The target is a cupin domain-containing protein from Paenibacillus: MNFKLMDLRNHLNELKEVEKNAYYEFLKVSSMSVGLYKLNKGELDKQKPHTEDEVYFIIEGEASFQNGDTITQISKGDVLFVEAHKDHRFFNITEDLTTLVFFSPAEHANK

The starting binder is a 125-residue nanobody: QVQLVESGGGLVQAGGSLRLSCAASGRPSLILQNGWFRQAPGKEREFVAAIILIDGSTYYADSVKGRFTISRDNAKNTVYLQMNSLKPEDTAVYYCAARKGVTVEPDIQSYYDYWGQGTQVTVSS

This is the structural model for those sequences.
């Protein structure tokens, strides 16, 4: 099965409108989950540490990214790895940020 | 949200057929996968069938393969379960379920976001 980015964006936009969710998990299996995460320019990233390893692929946007004690600047095409249990957040979002997020194992599988 | 309403349950003789319907309302565009589960008296709820709305892929429990068919009508936001060659052991409350994303492990009940109230199917011998 294949997912098209435009369809995923439309679902996420609807979820943000209806449920105020910034994250849309569009695929889940026991070994991994995948979602789309969006933060608008100037928005606060309120996410908390996850119990799973996590990869972001930056589809669009520009921001600062905190990963534990390290701060980097990120933009389209960057790949970010976040180890399980590490504090992390996007901040100083200067362009609307859309990311593809992979968890392994599936987000919340270790709960 | 999403509301799911099952219909089409009832009493049927063994060997007969029945078609269940699951109509989605509210925000049905949020749904990417539907599932059917059933619970017989004194038993745990078990997986019956699922359909992935993106590509029409279907999944069945071994106990219903070849007898049951899951299908959808996108225009009506309705999923069907055609049950043929019914047996007394198919007697249960049948629940429709829906998920906002896709899983290829459709038998995991905790993966489903929305559930209907259930419809009774009784198969007499």
């Amino acid at each position: 099965m294949n997912f098209k980015l435009m369809d995923l964006r439309n679902h996420l936009n609807e979820l943000k409108e209806v449920e105020k969710n910034a994250y849309y998990e569009f695929l889940k299996v026991s070994s991994m989950s995948v979602g789309l995460y969006k933060l608008n320019k100037g928005e606060l990233d309120k996410q908390k540490p996850h119990t799973e390893d996590e990869v972001y692929f930056i589809i669009e946007g520009e921001a600062s990214f905190q990963n534990g004690d390290t701060i980097t600047q990120i933009s389209k095409g960057d790949v970010l790895f976040v180890e399980a249990h590490k504090d992390h957040r996007f901040f100083n979002i200067t362009e609307d940020l859309t990311t593809l997020v992979f968890f392994s194992p599936a987000e919340h599988a270790n709960k | 949200q999403v509301q799911l309403v099952e219909s089409g349950g009832g009493l049927v003789q063994a060997g007969g057929s029945l078609r269940l319907s699951c109509a989605a309302s509210g925000r049905p565009s949020l749904i990417l996968q539907n599932g059917w589960f059933r619970q017989a008296p004194g038993k745990e709820r078990e997986f019956v069938a699922a359909i992935i709305l993106i590509d029409g892929s279907t999944y069945y429990a071994d106990s219903v393969k070849g007898r049951f068919t899951i299908s959808r009508d996108n225009a009506k936001n309705t999923v069907y379960l055609q049950m043929n060659s019914l047996k007394p052991e198919d007697t249960a409350v049948y629940y429709c379920a829906a998920r906002k994303g896709v899983t290829v492990e459709p038998d995991i009940q905790s993966y489903y976001d929305y559930w209907g109230q259930g419809t009774q199917v009784t198969v007499s011998s």

The site has a helical face (H11, E14, L15, V18, E19), a strand running from Y24 to V29, and the loop residues M1, F3 and S30. The nanobody, numbered sequentially rather than by an antibody scheme, sets CDR1 against the helical face, CDR2 near M1 and F3, and CDR3 along the strand. Each mutant is made from the best design so far, the incumbent, and compared with it. Every structure, gain, loss and tie here is a computational estimate, not a measurement.

In CDR1, R27 lies against the target's E14 and V18 and forms a salt bridge with E14. What is the predicted effect of R27Y on binding? Positive, and the mutant becomes the incumbent. Tyrosine gives up E14 and keeps only V18. The contacts alone don't explain the gain, but they suggest this salt bridge is dispensable.

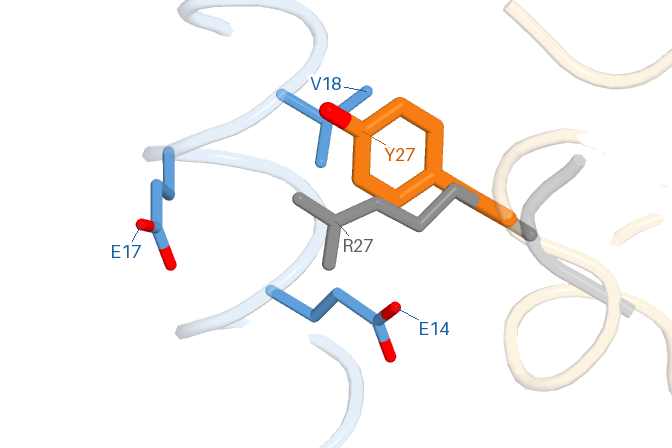
R27Y near the target's E14, E17 and V18, with the old side chain gray, the new one orange and target residues blue. Throughout, dashed lines are the polar contacts of just the one model drawn; the text counts only contacts that most of the models share.

In CDR3, R99 pairs with the target's E25 and rests against K28, while T103 hydrogen-bonds to the K28 backbone. Does R99D+T103V make a better binder? No, it is predicted to bind worse. D99 forms a salt bridge with K28, and the binder's K100 and V104 pick up contacts, but V103 only grazes K28. Valine has threonine's shape without its hydroxyl, so the lost hydrogen bond is a plausible cost, though either mutation could be responsible.

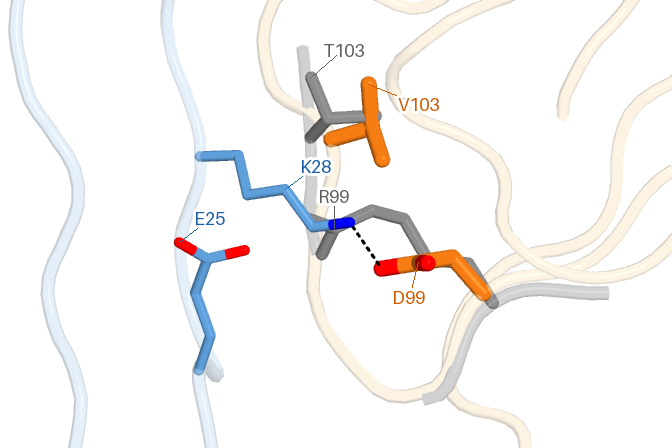
R99D+T103V beside the target's E25 and K28.

Back in CDR1, Y27 touches the target's V18 and L32 leans on H11. Would Y27K+L32F hold the target more firmly? No, far less firmly, according to the prediction. The mutant has no reliable binding pose, so there are no new contacts to read. A phenyl ring may be too bulky beside H11, but the lysine could equally be at fault.

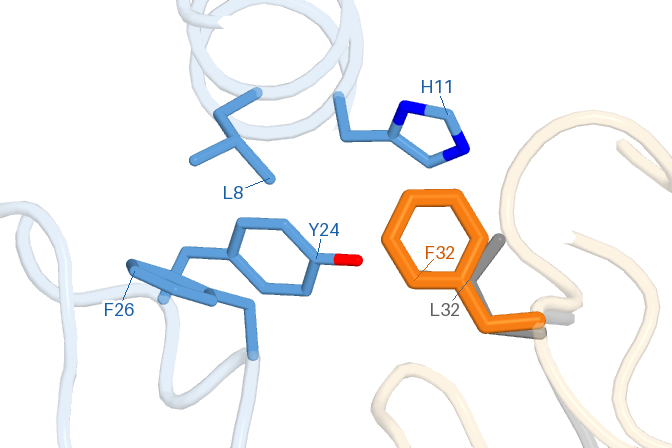
L32F with the target's L8, H11, Y24 and F26.

CDR3's Y111 sits against the target's K28. Should Y111F count as a gain-of-binding mutant? Yes, it gains predicted binding and takes over as incumbent. F111 keeps K28 and also reaches V29. Without the hydroxyl, the ring probably suits the nonpolar surface made by the valine and the lysine's hydrocarbon stem.

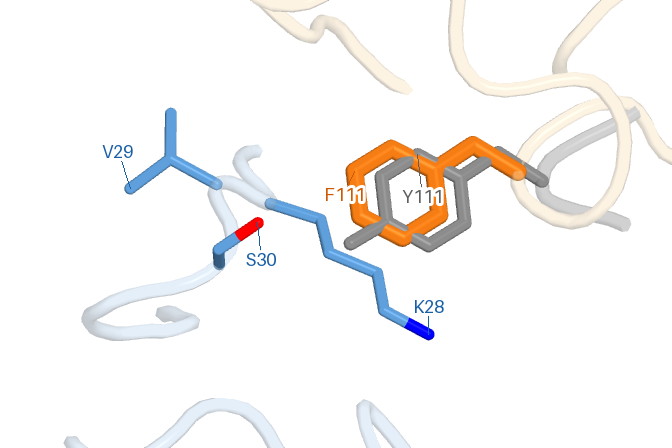
Y111F beside the target's K28, V29 and S30.

Y27 still touches the target's V18, and R99's salt bridge with E25 holds it close to the similarly charged K28. Is Y27S+R99L a stronger binder, a weaker one, or no change? Stronger, as modelled, and both mutations are carried forward. Serine still reaches V18, while L99 has no lasting contact with the target. Relieving repulsion from K28 may outweigh losing the bridge, although the two mutations can't be separated.

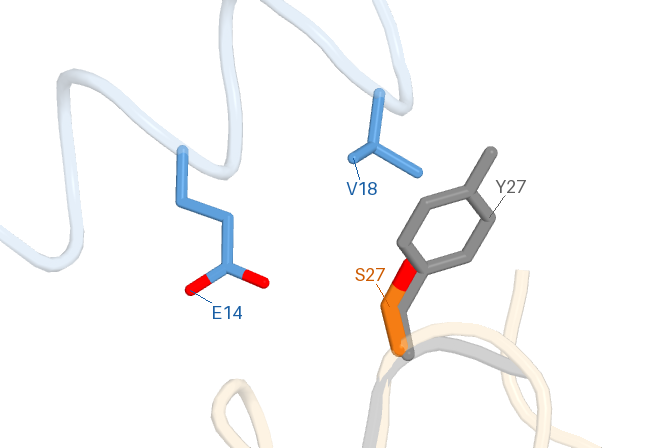
Y27S near the target's E14 and V18.

With S27 now resting on the target's V18, what does S27T do to target engagement? Probably nothing: the prediction is about level, and serine stays. Threonine touches V18 too, and its extra methyl group seems to add little.

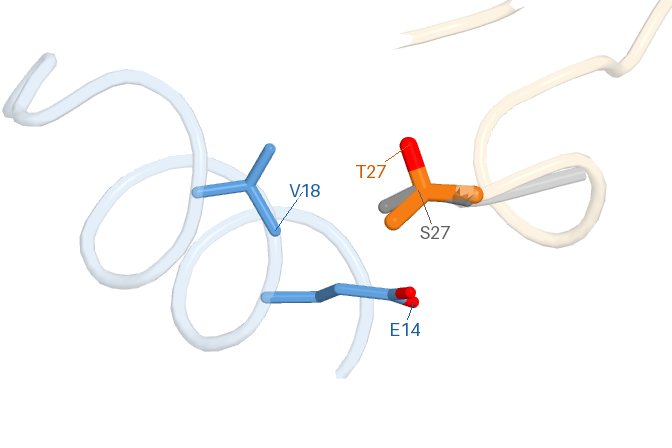
S27T near the target's E14 and V18.

Further along CDR1 from S27 and its contact with V18, L30 nestles against the target's E14 and L15. How does S27K+L30N affect predicted binding? Very negatively. K27 still meets V18, but N30 retains only L15, and the binder's Y114 loses a hydrogen bond to E19. A polar amide is likely a poor substitute for leucine on this partly greasy face. Still, lysine at 27 has now appeared in both of the sharp drops, so it remains a suspect.

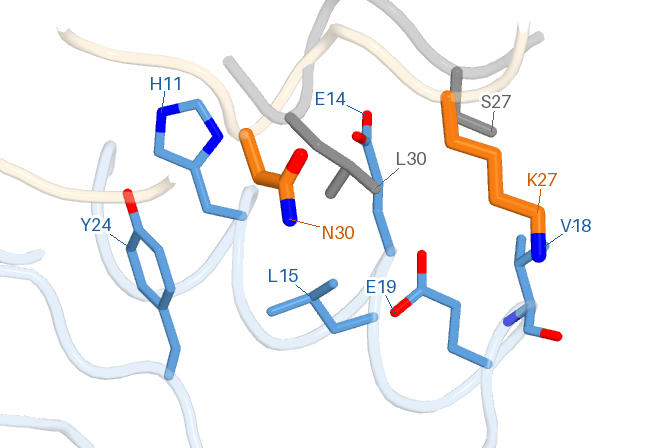
S27K+L30N with the target's H11, E14, L15, V18, E19 and Y24.

In the incumbent, L32 leans on the target's H11, and Y114 in CDR3 hydrogen-bonds to E19. Suppose someone claims L32V+Y114N is the better binder: do the predictions agree? They do, and this is the new incumbent. V32 just brushes H11 and Y24, and N114 makes no persistent contact. Elsewhere in the binder, the backbone hydrogen bond to H11 passes from S29 to L30, and D55 comes to rest on the target's M1. The smaller side chains may let the loops settle differently, but neither mutation can take the credit alone.

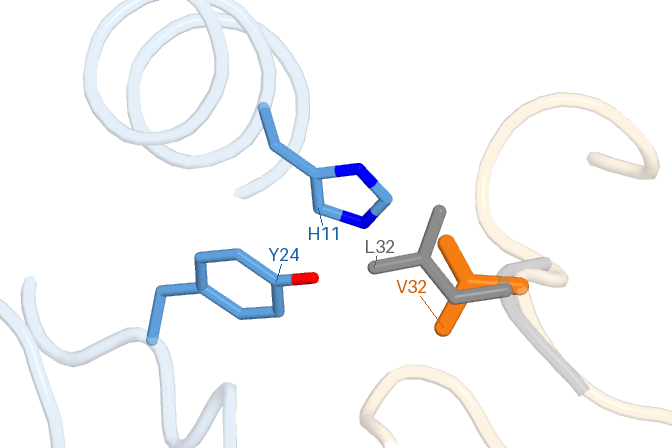
L32V beside the target's H11 and Y24.

V32 has only that light touch on the target's H11 and Y24. Would V32T tighten the grip? No, the computed hold is about as firm as before, so valine stays. T32 sits more fully against H11, while the binder's D55 leaves M1. This position seems to accept a small branched side chain, polar or not.

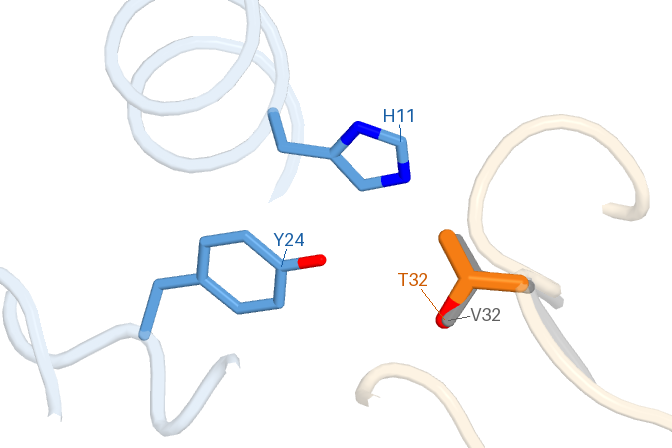
V32T beside the target's H11 and Y24.

D55 in CDR2 touches the target's M1, and G101 in CDR3 skims Y24, E25 and F26. Does D55R+G101R gain binding? No, it loses predicted binding. R55 keeps M1, and R101 spreads over E25, F26 and K28, forming a salt bridge with E25. The added contacts don't explain a loss. Perhaps the loop needs glycine's flexibility, or arginine is unwelcome near K28, though D55R may contribute as well.

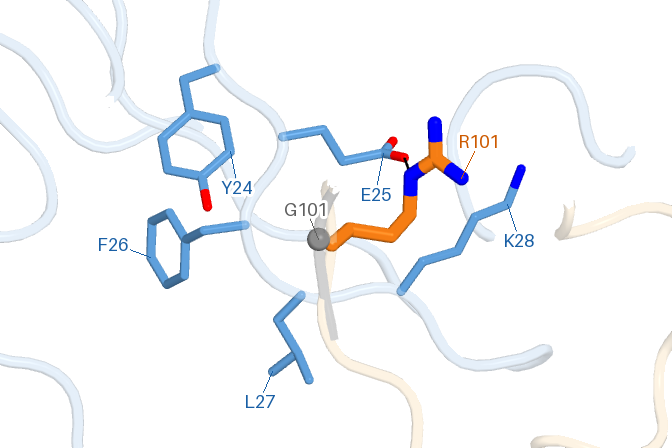
G101R along the target's Y24, E25, F26, L27 and K28.

CDR2's I52 rests on the target's M1, and T103 has its hydrogen bond to the K28 backbone. Where does I52E+T103W belong: stronger, weaker or unchanged? Far weaker in the prediction, with no trustworthy pose. Glutamate puts a charge against a nonpolar methionine, and tryptophan replaces a small hydroxyl-bearing side chain with a large ring system. Either could plausibly disrupt the fit.

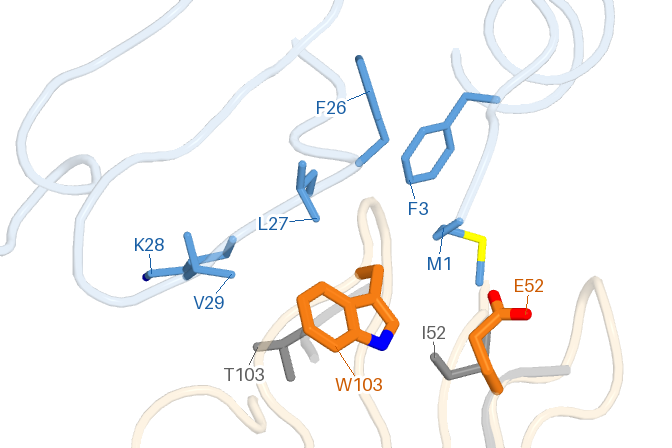
I52E+T103W laid onto the incumbent's pose, with the target's M1, F3, F26, L27, K28 and V29.

F111 covers the target's K28 and V29. What follows for engagement from F111E? Much weaker predicted engagement. Glutamate forms a salt bridge with K28 but abandons V29, and the binder's L30 loses its backbone hydrogen bond to H11, even as V102 gains a contact with L27. As a single mutation, this is a clean comparison: nonpolar cover here appears to be worth much more than pairing with the lysine's charge.

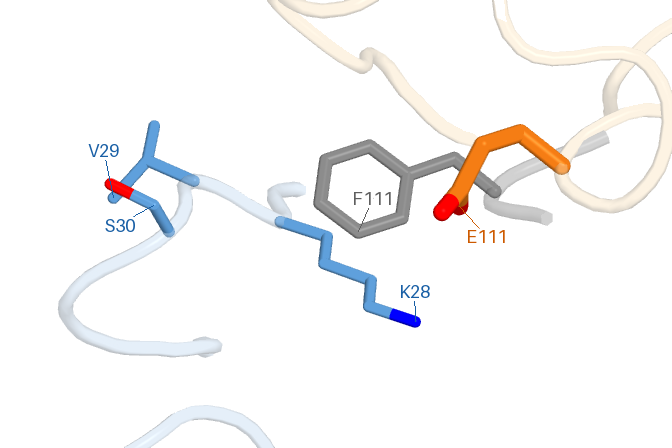
F111E beside the target's K28, V29 and S30.

In CDR3, K100 makes a salt bridge with the target's E19 and a backbone hydrogen bond to Y24. V102 touches M1 and F3 and pairs its backbone with those of F26 and K28. Is the effect of K100H+V102E positive, negative or neutral? Strongly negative, by computation, and the mutant can't be placed with confidence. Histidine is shorter than lysine and mostly uncharged, so it probably can't sustain the bridge, while glutamate brings a charge to a hydrophobic spot. Their shares of the loss are unknown.

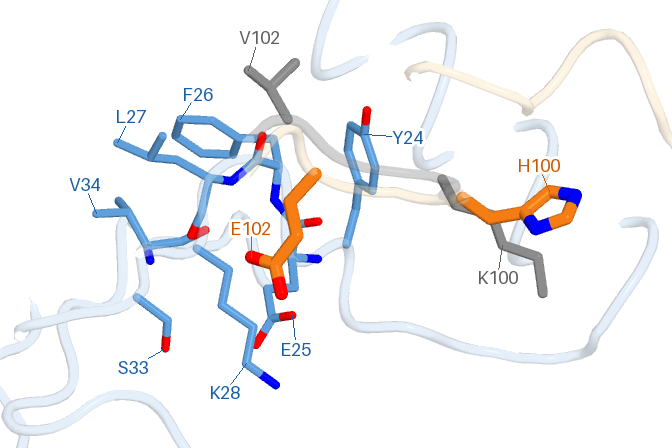
K100H+V102E laid onto the incumbent's pose, with the target's Y24, E25, F26, L27, K28, S33 and V34.

G101 lightly touches the target's Y24 to F26, and I108, also in CDR3, grazes S30. Would you agree that G101E+I108R beats the incumbent? The prediction disagrees: it binds far worse, with no dependable pose. Glutamate at 101 could repel the nearby E25. Since mutants with either charge here fall behind, the simpler inference is that glycine fits best, though each carries a second mutation.

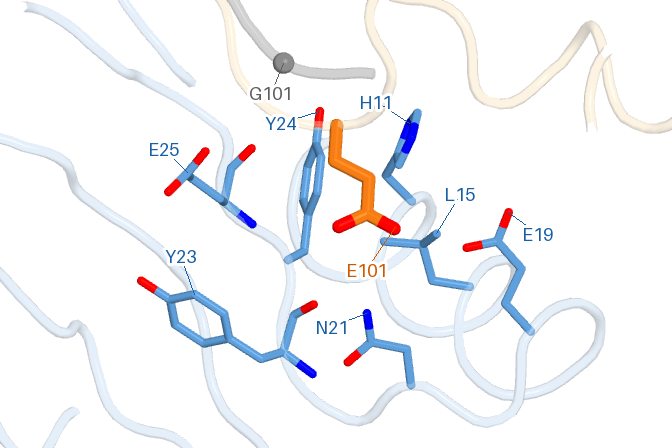
G101E laid onto the incumbent's pose, with the target's H11, L15, E19, N21, Y23, Y24 and E25.

S29 in CDR1 hydrogen-bonds to the target's E14. Its neighbor L30 lies across H11, E14 and L15, with a backbone hydrogen bond to H11. Would S29R+L30N hold on more firmly? No, the modelled hold is much looser. R29 makes a salt bridge with E14, and N30 hydrogen-bonds to H11 and touches E14, but its contact with L15 is gone. Both mutants containing L30N fall sharply, which points to the leucine's hydrophobic bulk without isolating it.

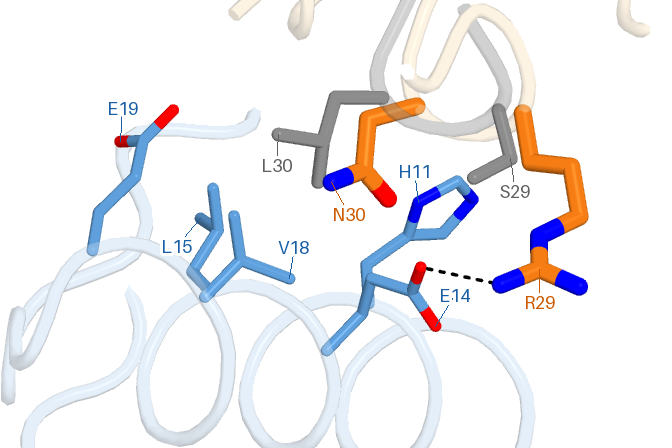
S29R+L30N with the target's H11, E14, L15, V18 and E19.

V102 meets the target's M1 and F3 with its side chain, and F26 and K28 with its backbone. Is V102F a gain-of-binding mutation? No, predicted binding is neutral, and valine stays. Phenylalanine keeps those contacts, while the binder's I52 and D55 lose touch with M1. The ring seems to fit, perhaps at its neighbors' expense.

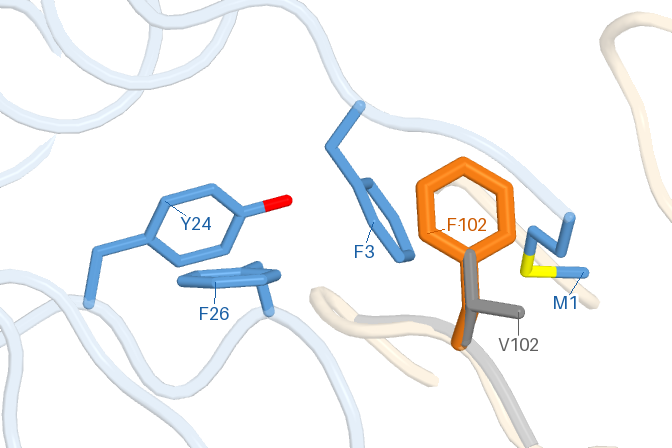
V102F with the target's M1, F3, Y24 and F26.

T103 hydrogen-bonds to the backbone of the target's K28. Does T103D go in the stronger, weaker or no-change bin? Weaker, by a large predicted margin. Aspartate touches K28 but loses the hydrogen bond, and the binder's D55 slips off M1. New contacts from V102 to L27, and from V104 to K28 and V29, don't compensate. Threonine's hydroxyl can donate a hydrogen bond, whereas a charged aspartate cannot. Valine lacks that ability too, and tryptophan is probably too large to take the hydroxyl's place.

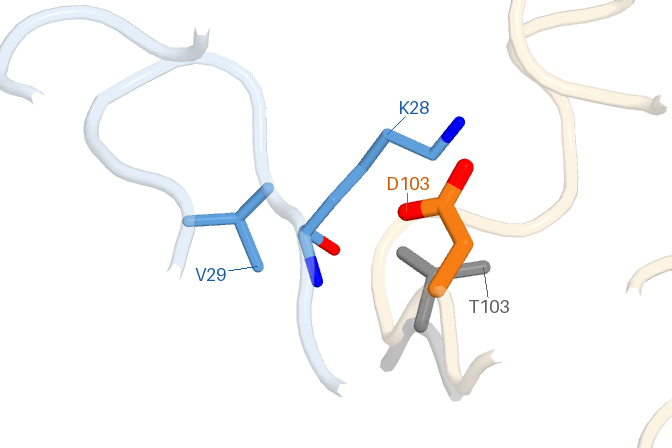
T103D beside the target's K28 and V29.

I52 rests against the target's M1. What would you expect of I52L? Probably no change in engagement, as the computed result is about even, and isoleucine is kept. Leucine only brushes M1, and the binder's D55 loses its contact there, suggesting that the exact fit around this methionine matters little.

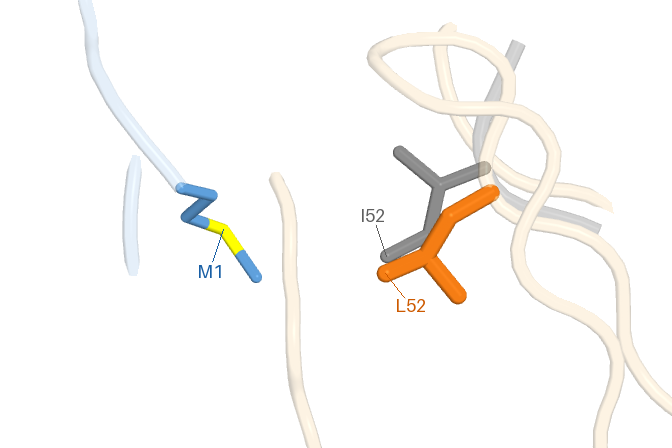
I52L beside the target's M1.

V102 sits against the target's M1 and F3, its backbone bonded to F26 and K28. What is the predicted effect of V102T? Neutral, so the incumbent stands. Threonine preserves all of these contacts, though the binder's D55 again leaves M1. With valine, phenylalanine and threonine about equal, the backbone pairing likely matters more than which uncharged side chain comes with it.

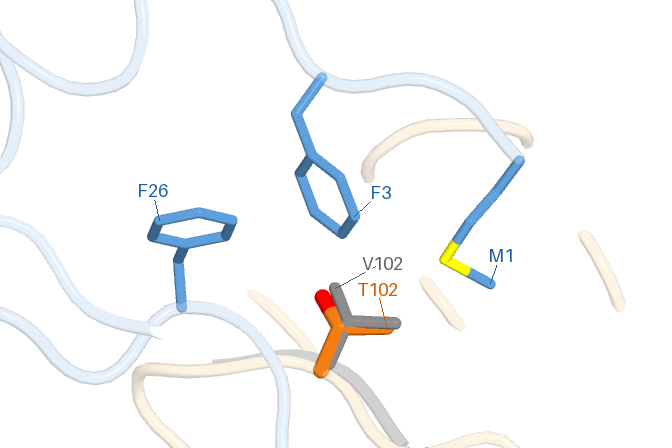
V102T with the target's M1, F3 and F26.

The best design overall is therefore R27S+L32V+R99L+Y111F+Y114N. It has a confidently modelled interface and is predicted to bind far better than the starting nanobody.

Its sequence is: QVQLVESGGGLVQAGGSLRLSCAASGSPSLIVQNGWFRQAPGKEREFVAAIILIDGSTYYADSVKGRFTISRDNAKNTVYLQMNSLKPEDTAVYYCAALKGVTVEPDIQSFYDNWGQGTQVTVSS

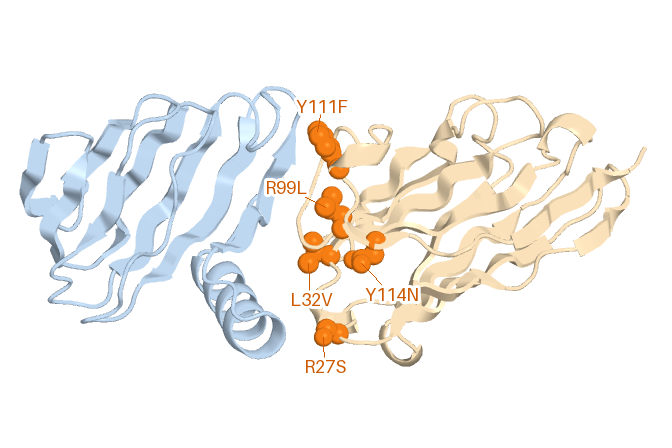
The final complex, with the target pale blue, the binder pale orange and the side chains that differ from the start as orange spheres.

So what does this target want? The predictions favor a CDR3 that runs along its strand: lysine at 100 to pair with the target's E19, glycine at 101, an uncharged residue at 102 with its backbone bonded to F26 and K28, and threonine at 103 to hydrogen-bond to the K28 backbone. Phenylalanine at 111 is the preferred cover for K28 and V29. The evidence is cleanest for 103 and 111, since 100 and 101 change only in double mutants. The binder's E105 also bonds to the target's S30, but is never varied.

On the helical face, the predictions favor serine at 29 beside the target's E14 and leucine at 30 across H11, E14 and L15, again judging from double mutants. Small, uncharged side chains serve at 27 and 32, and isoleucine or leucine at 52 suits the target's M1.

They argue against putting charge on nonpolar patches, replacing the hydroxyl at 103, or chasing salt bridges. Every mutant seen to form a new bridge with the target's E14, E25 or K28 is predicted to bind worse, while the best design does without the starting bridges from positions 27 and 99.